Designing a nanobody against an ArsR family regulator

The target is a bacterial transcriptional regulator of the ArsR family, possibly just one domain of it.

Target sequence: MKVKHLGQICVGPSISKAEIQKANKVLDKIEEIYEAETFLETLSGETRLKLVLLLQQMKELCVCDMADILGTSVSATSHQLKKLRDTNIVDTRRKSQTIYYSLKDKKKIDNILTTLNLL

Starting nanobody: QVQLVETGGGLVQAGGSLRLSCAASGNISGILVMGWFRQAPGKQRELVAAILLSGITKYADSVKGRFTISRDNTKGSVYLQMNSLKPEDTAVYYCAAKSLRGSFTEYAYWGRGTQVTVSS

Predicted complex (target, then binder):
């Protein structure tokens, strides 16, 4: 079967039935794919990626310090941190009247940031 | 918004040592990474060493074991101790920084450079 697309001719299938079945098994992980998509989408925000980088470098920080370091408002920083918390990228710990943020899975973040050449 | 000034370059015999200093001024609170680059005549600028806010360091293979980078986060200063110098270390050395307040995927701030010349 020939299919023309963007000036290219595709003649398929060119792979075996066994190879197709192997590829389909990879896609059986629908829930993991959705979770990965959500995780990557959350990290694609410049401010959220900067916050993750900062929290990777520091054990924990309050929103005011993070806002000061990034040069953004406390309100905008808090909004971005909520997105990170809602997707389980950060945890919070209350000490007195202050909320401190930290990475929930630092090893996972270390691996990702290293792969992206951000460490 | 961040200004970087290098000092400590000069002429030294092979096998000798030099210590480079980089003073940062301006809004240094957002600096995530500070590093040293070098450029020899006719060659591309290359990373020599970098130090992150956490203290994690990275080195070019050609300088591992001979060069040591260190940083004073409170002063925004970075230092490069260069030992066992070789003629191939001859270059202009540049201090550079990445800041979270701007594009953090590139070194956005650069010093003017300091010449290091290693004679054989």
């Amino acid at each position: 079967m020939k299919v023309k697309h963007l000036g290219q001719i595709c003649v398929g299938p060119s792979i075996s039935k066994a190879e197709i079945q192997k590829a389909n098994k990879v896609l059986d992980k629908i829930e993991e794919i959705y979770e990965a998509e959500t995780f990557l989408e959350t990290l694609s925000g410049e401010t959220r990626l900067k916050l993750v980088l900062l929290l990777q470098q520091m054990k924990e920080l309050c929103v005011c310090d993070m806002a000061d370091i990034l040069g953004t408002s406390v309100s905008a920083t808090s909004h971005q941190l909520k997105k990170l918390r809602d997707t389980n990228i950060v945890d919070t710990r209350r000490k007195s009247q202050t909320i401190y943020y930290s990475l929930k899975d630092k090893k996972k973040i270390d691996n990702i940031l290293t792969t992206l050449n951000l460490l | 918004q961040v200004q970087l000034v290098e000092t400590g370059g000069g002429l030294v015999q092979a096998g000798g040592s030099l210590r480079l200093s980089c003073a940062a001024s301006g809004n240094i609170s957002g600096i995530l990474v500070m590093g040293w680059f070098r450029q020899a005549p006719g060659k591309q600028r290359e990373l020599v060493a970098a130090i992150l806010l956490s203290g994690i360091t990275k080195y070019a293979d050609s300088v591992k074991g001979r060069f040591t980078i260190s940083r004073d986060n409170t002063k925004g200063s970075v230092y490069l101790q260069m030992n066992s110098l070789k003629p191939e270390d001859t270059a202009v050395y540049y201090c550079a920084a990445k800041s979270l307040r701007g594009s953090f995927t590139e070194y956005a701030y650069w010093g003017r450079g300091t010449q290091v010349t290693v004679s054989s």

The target's site combines helical residues L49, K50, L53, L54, Q57, D68, I69 and L70 with loop residues M58, G71, L118 and L119. Both chains are numbered sequentially, without an antibody numbering scheme. Every structure and effect here is computed: a prediction, not an assay, decides each outcome. Each round makes substitutions in the nanobody's baseline, the best design so far.

1. What happens with L52M in CDR2 and R101Y in CDR3? Predicted binding is weaker. L52 packs against the target's Q57 and L119, while R101 hydrogen-bonds to the target backbone at D68 and I69 and lies against L70 and G71. The variant has no reliable pose, and either substitution could be responsible.

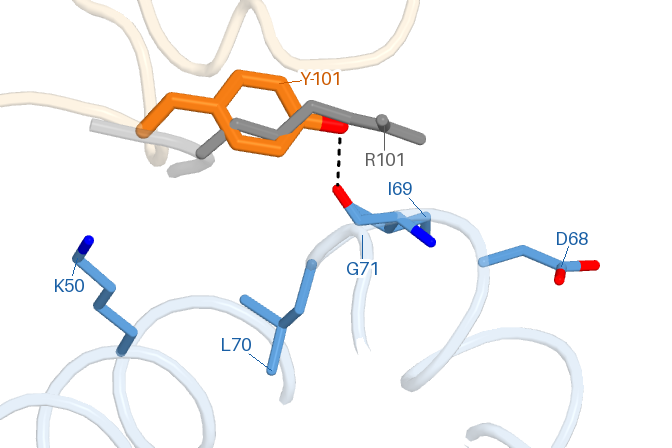
R101Y near target D68, I69, L70 and G71, with the old side chain gray, the new one orange and target residues blue. Here and below, any dashes link polar atoms that lie close in one sampled model; a bond that most other predictions lack is treated as absent in the text.

2. What about L52W alone? The predicted effect is positive, and W52 enters the baseline. Tryptophan meets the same target residues as leucine, Q57 and L119, so its broad ring probably covers them more fully.

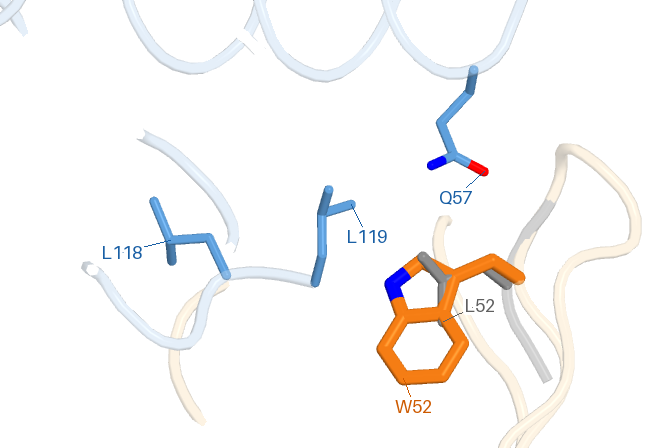
L52W beside target Q57, L118 and L119.

3. How do W52G and K58F, both in CDR2, fare? They are predicted to be very harmful. Glycine removes the ring resting on target Q57 and L119, and phenylalanine cannot replace lysine's hydrogen bond to the L119 backbone. No dependable pose emerges, and the two effects cannot be separated.

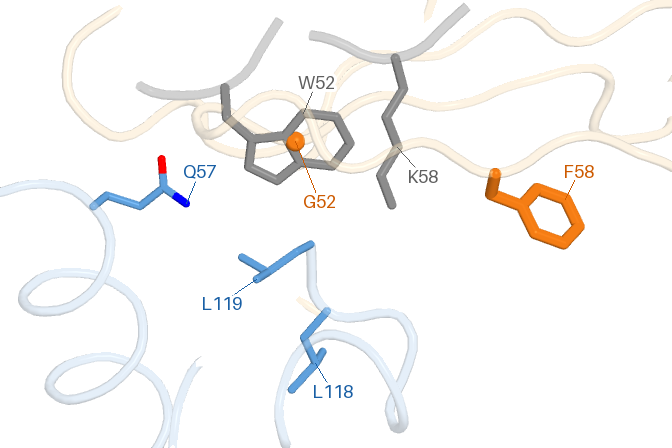
W52G and K58F with target Q57, L118 and L119.

4. Suppose we combine S54R in CDR2 with F104H in CDR3? Predicted binding is much weaker, and the model cannot place the nanobody confidently. Baseline S54 hydrogen-bonds to target Q57, and F104 sits against target L49, K50, L53 and L118. Arginine may crowd the first spot, or histidine may be too polar for the second.

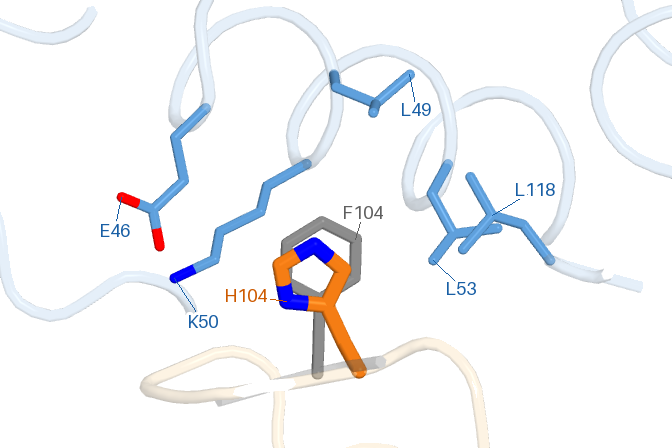
F104H among target L49, K50, L53 and L118.

5. What does L53Y in CDR2 do alongside R101Y? The predicted effect is strongly negative, with no trustworthy pose. The nanobody's L53 ordinarily packs against target Q57 and M58 and makes a backbone hydrogen bond to Q57. R101Y, shared with round 1, may sacrifice the bonds to target D68 and I69, but it is never tested alone.

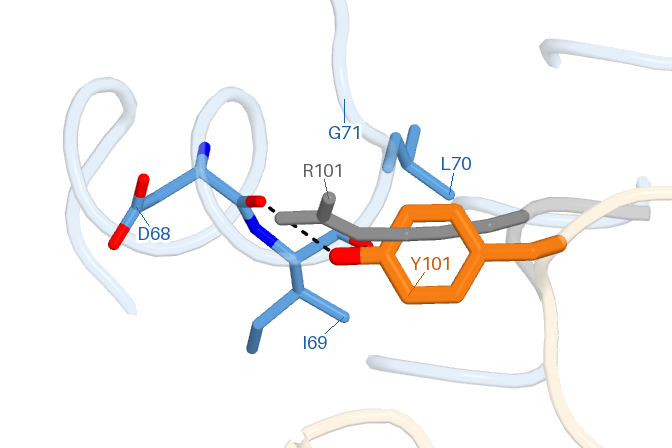
R101Y next to target D68, I69, L70 and G71.

6. And S29A in CDR1 with I56L in CDR2? Predicted binding is stronger, so both join the baseline. S29 grazes target D68 and I69, and alanine grazes only I69. I56 brushes target Q56, whereas leucine has no consistent partner. These marginal contacts do not explain the gain.

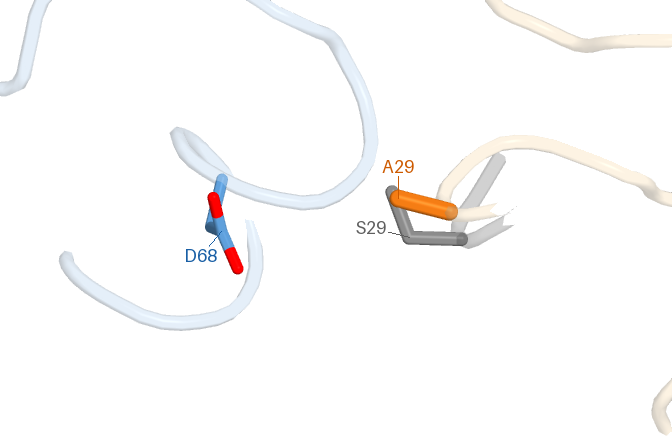
S29A near target D68.

7. Does the isomer swap L53I matter? It is predicted to be harmless but no help, so leucine stays. Isoleucine still packs against target Q57, though without the backbone hydrogen bond or the contact with target M58. Those interactions appear dispensable in this setting.

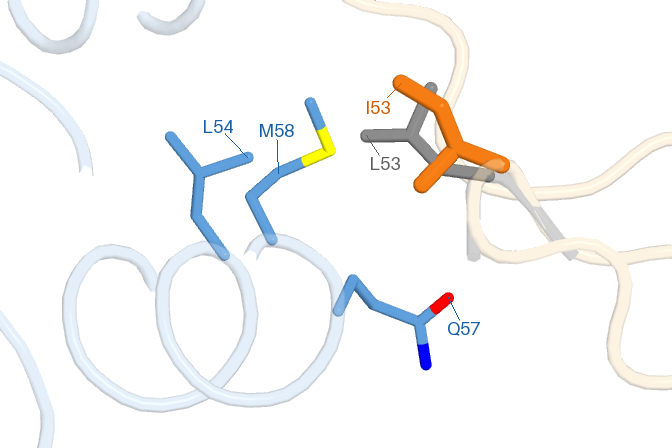
L53I with target L54, Q57 and M58.

8. What follows from G30S in CDR1 together with F104I? The predicted effect is strongly positive, and both are carried forward. Where glycine only skims target I69, serine hydrogen-bonds to its backbone. I104 retains target K50, L53 and L118 but gives up L49, and the nanobody's L100 stops packing against K50. The new bond is a plausible cause, although isoleucine may also fit better.

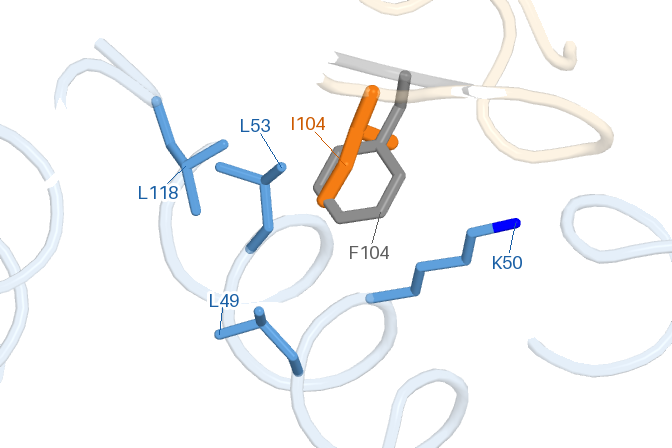
F104I among target L49, K50, L53 and L118.

9. Where do S54I and I104V take us? To much weaker predicted binding and an uncertain pose. Isoleucine lacks the hydroxyl that S54 can offer target Q57, and the shorter valine may reach target K50, L53 and L118 less well. Either change could account for the drop.

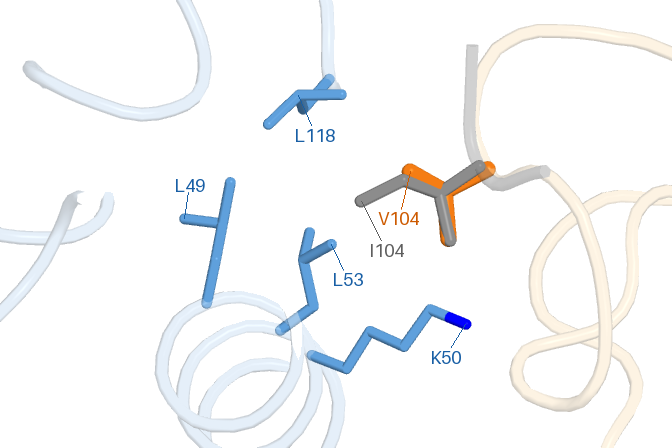
I104V facing target L49, K50, L53 and L118.

10. How does W52E compare with the baseline? It is predicted to be very harmful. Glutamate gains a hydrogen bond to target Q57 but loses tryptophan's packing against Q57 and L119. Nonpolar coverage seems worth more here than an extra polar bond.

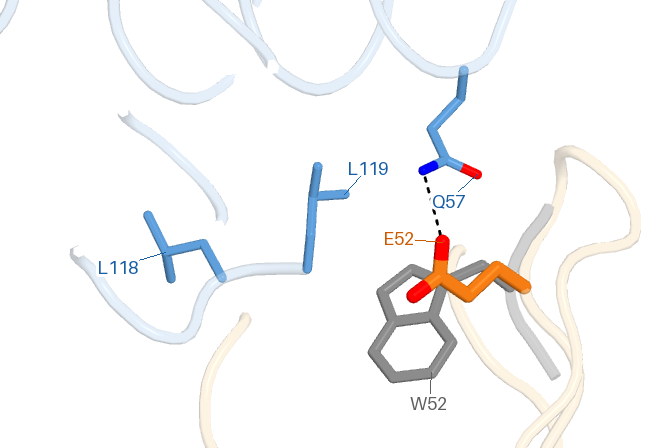
W52E beside target Q57, L118 and L119.

11. What if S30G and W52L restore two starting residues? Predicted binding is far weaker. G30 loses the hydrogen bond to the target's I69 backbone, while L52 still meets target Q57 and L119 with a smaller side chain. Round 2 suggests that leucine bears some of the cost, and glycine's share is unknown.

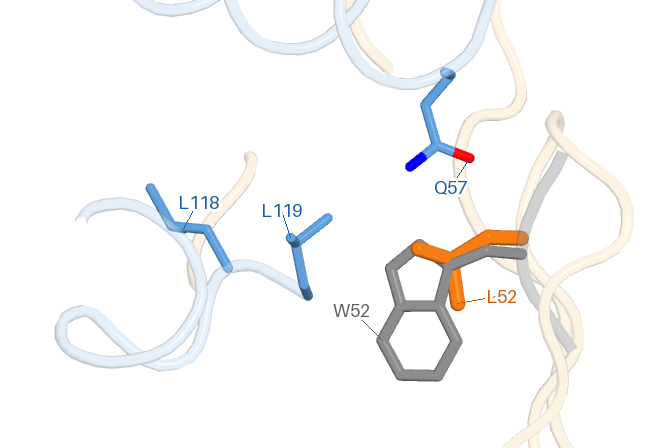
W52L beside target Q57, L118 and L119.

12. What comes of L32R in CDR1 with L100A in CDR3? The predicted effect is sharply negative, and no pose is convincing. In the baseline, L32 rests against target L53 and Q57, while L100 rests against target L54 and makes a backbone hydrogen bond to K50. Arginine may bring charge to a largely nonpolar patch, and alanine may leave a gap.

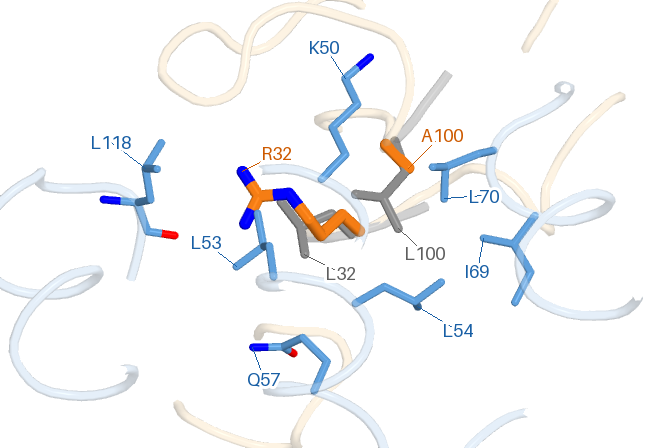
L100A and L32R laid onto the earlier design's pose, with target K50, L53, L54 and Q57.

13. Now take L53N and L56F: what is the result? The pair is predicted to be very harmful, leaving the pose unresolved. Asparagine puts a polar group where leucine meets target Q57 and M58. L56, which packs against target L119 in this baseline, becomes a rigid ring that may not fit. Neither explanation is tested separately.

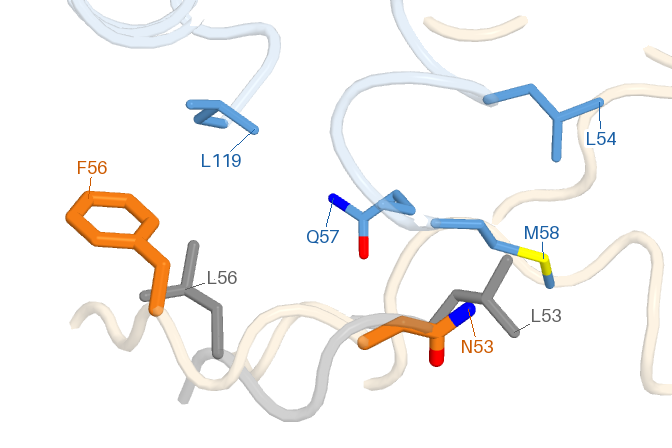
L53N and L56F with target Q57, M58 and L119.

14. What about S30G paired with L53F? Predicted binding is much weaker. G30 again loses the bond to target I69. F53 keeps the backbone bond to target Q57 and the contact with M58 but no longer packs against Q57, while the nanobody's L100 regains target K50. Rounds 8 and 11 also point toward serine at 30, though the phenylalanine may contribute to this loss.

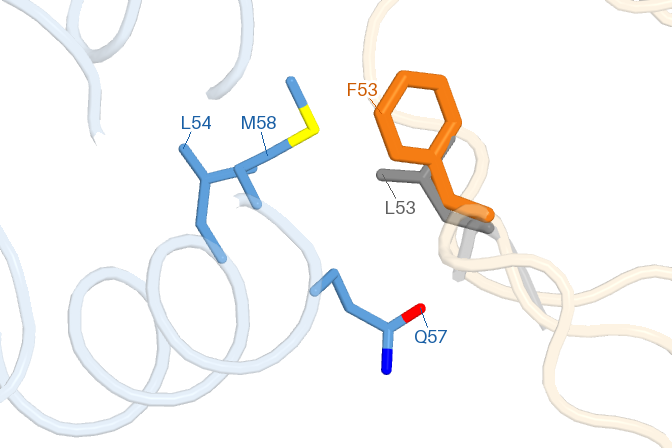
L53F with target L54, Q57 and M58.

15. What does L100W do by itself? Its predicted effect is strongly negative. Tryptophan keeps the backbone bond to target K50 and extends its packing from target L54 to L53, Q57, I69 and L70. However, the nanobody's S30 and R101 both lose their bonds to I69, and I104 loses target L53. The large ring seems to gain contacts by displacing its neighbors.

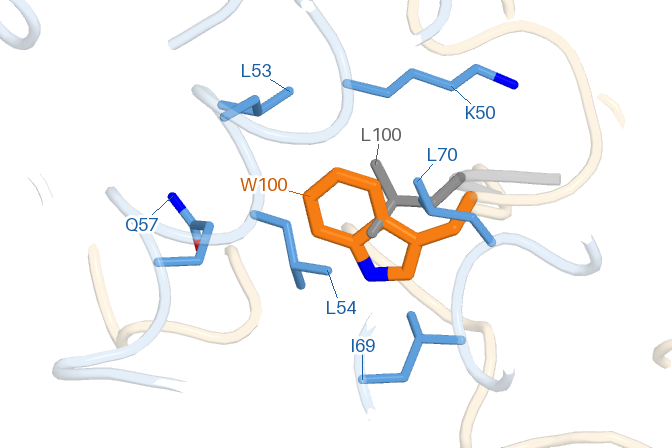
W100 replacing leucine in L100W, among target K50, L53, L54, Q57, I69 and L70.

16. How does the charge reversal R101E play out? Predicted binding is far weaker. Arginine's bonds to the target backbone at D68 and I69 disappear, and glutamate only brushes K50, I69, L70 and G71. S30 now touches I69 without hydrogen-bonding, and I104 loses target L53. Glutamate cannot donate to backbone carbonyls, and the acidic D68 may repel it.

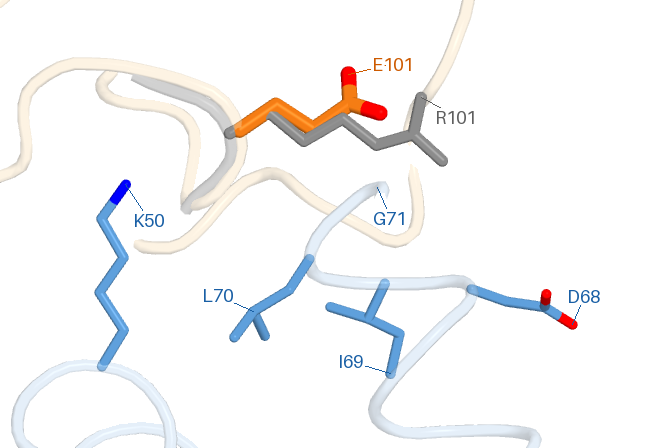
R101E near target K50, D68, I69, L70 and G71.

The best design overall comes from round 8 and carries S29A, G30S, L52W, I56L and F104I. Its predicted binding is much stronger than the starting nanobody's, with moderate confidence in the modelled interface.

Final nanobody: QVQLVETGGGLVQAGGSLRLSCAASGNIASILVMGWFRQAPGKQRELVAAIWLSGLTKYADSVKGRFTISRDNTKGSVYLQMNSLKPEDTAVYYCAAKSLRGSITEYAYWGRGTQVTVSS

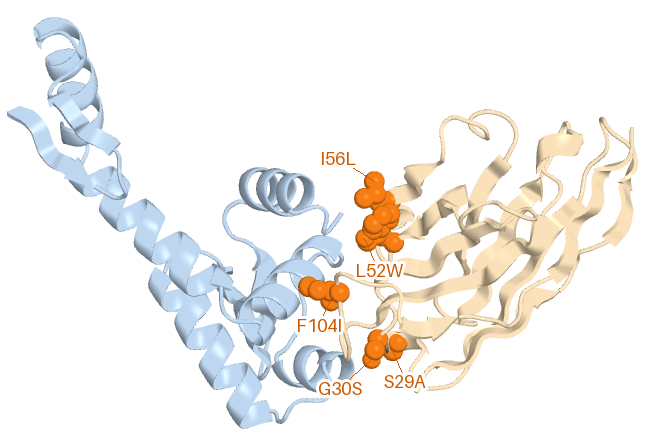
The final complex, with the target pale blue, the nanobody pale orange and side chains that differ from the start as orange spheres.

So what does this target want? Around its Q57, M58 and L119, the predictions favor a broad aromatic side chain at nanobody position 52 and leucine or isoleucine at 53, with S54 and K58 retained for hydrogen bonds. Along its backbone at D68 and I69, they favor donors: arginine at 101 and probably serine at 30. Against its K50, L53, L54 and L118, they favor medium-sized aliphatic residues, namely L32, L100 and I104. The evidence is clearest at 52, 53, 100 and 101, since the other positions change only in pairs. The predictions argue against glutamate at 52 or 101, and against tryptophan at 100, where added contacts come at the expense of neighboring hydrogen bonds.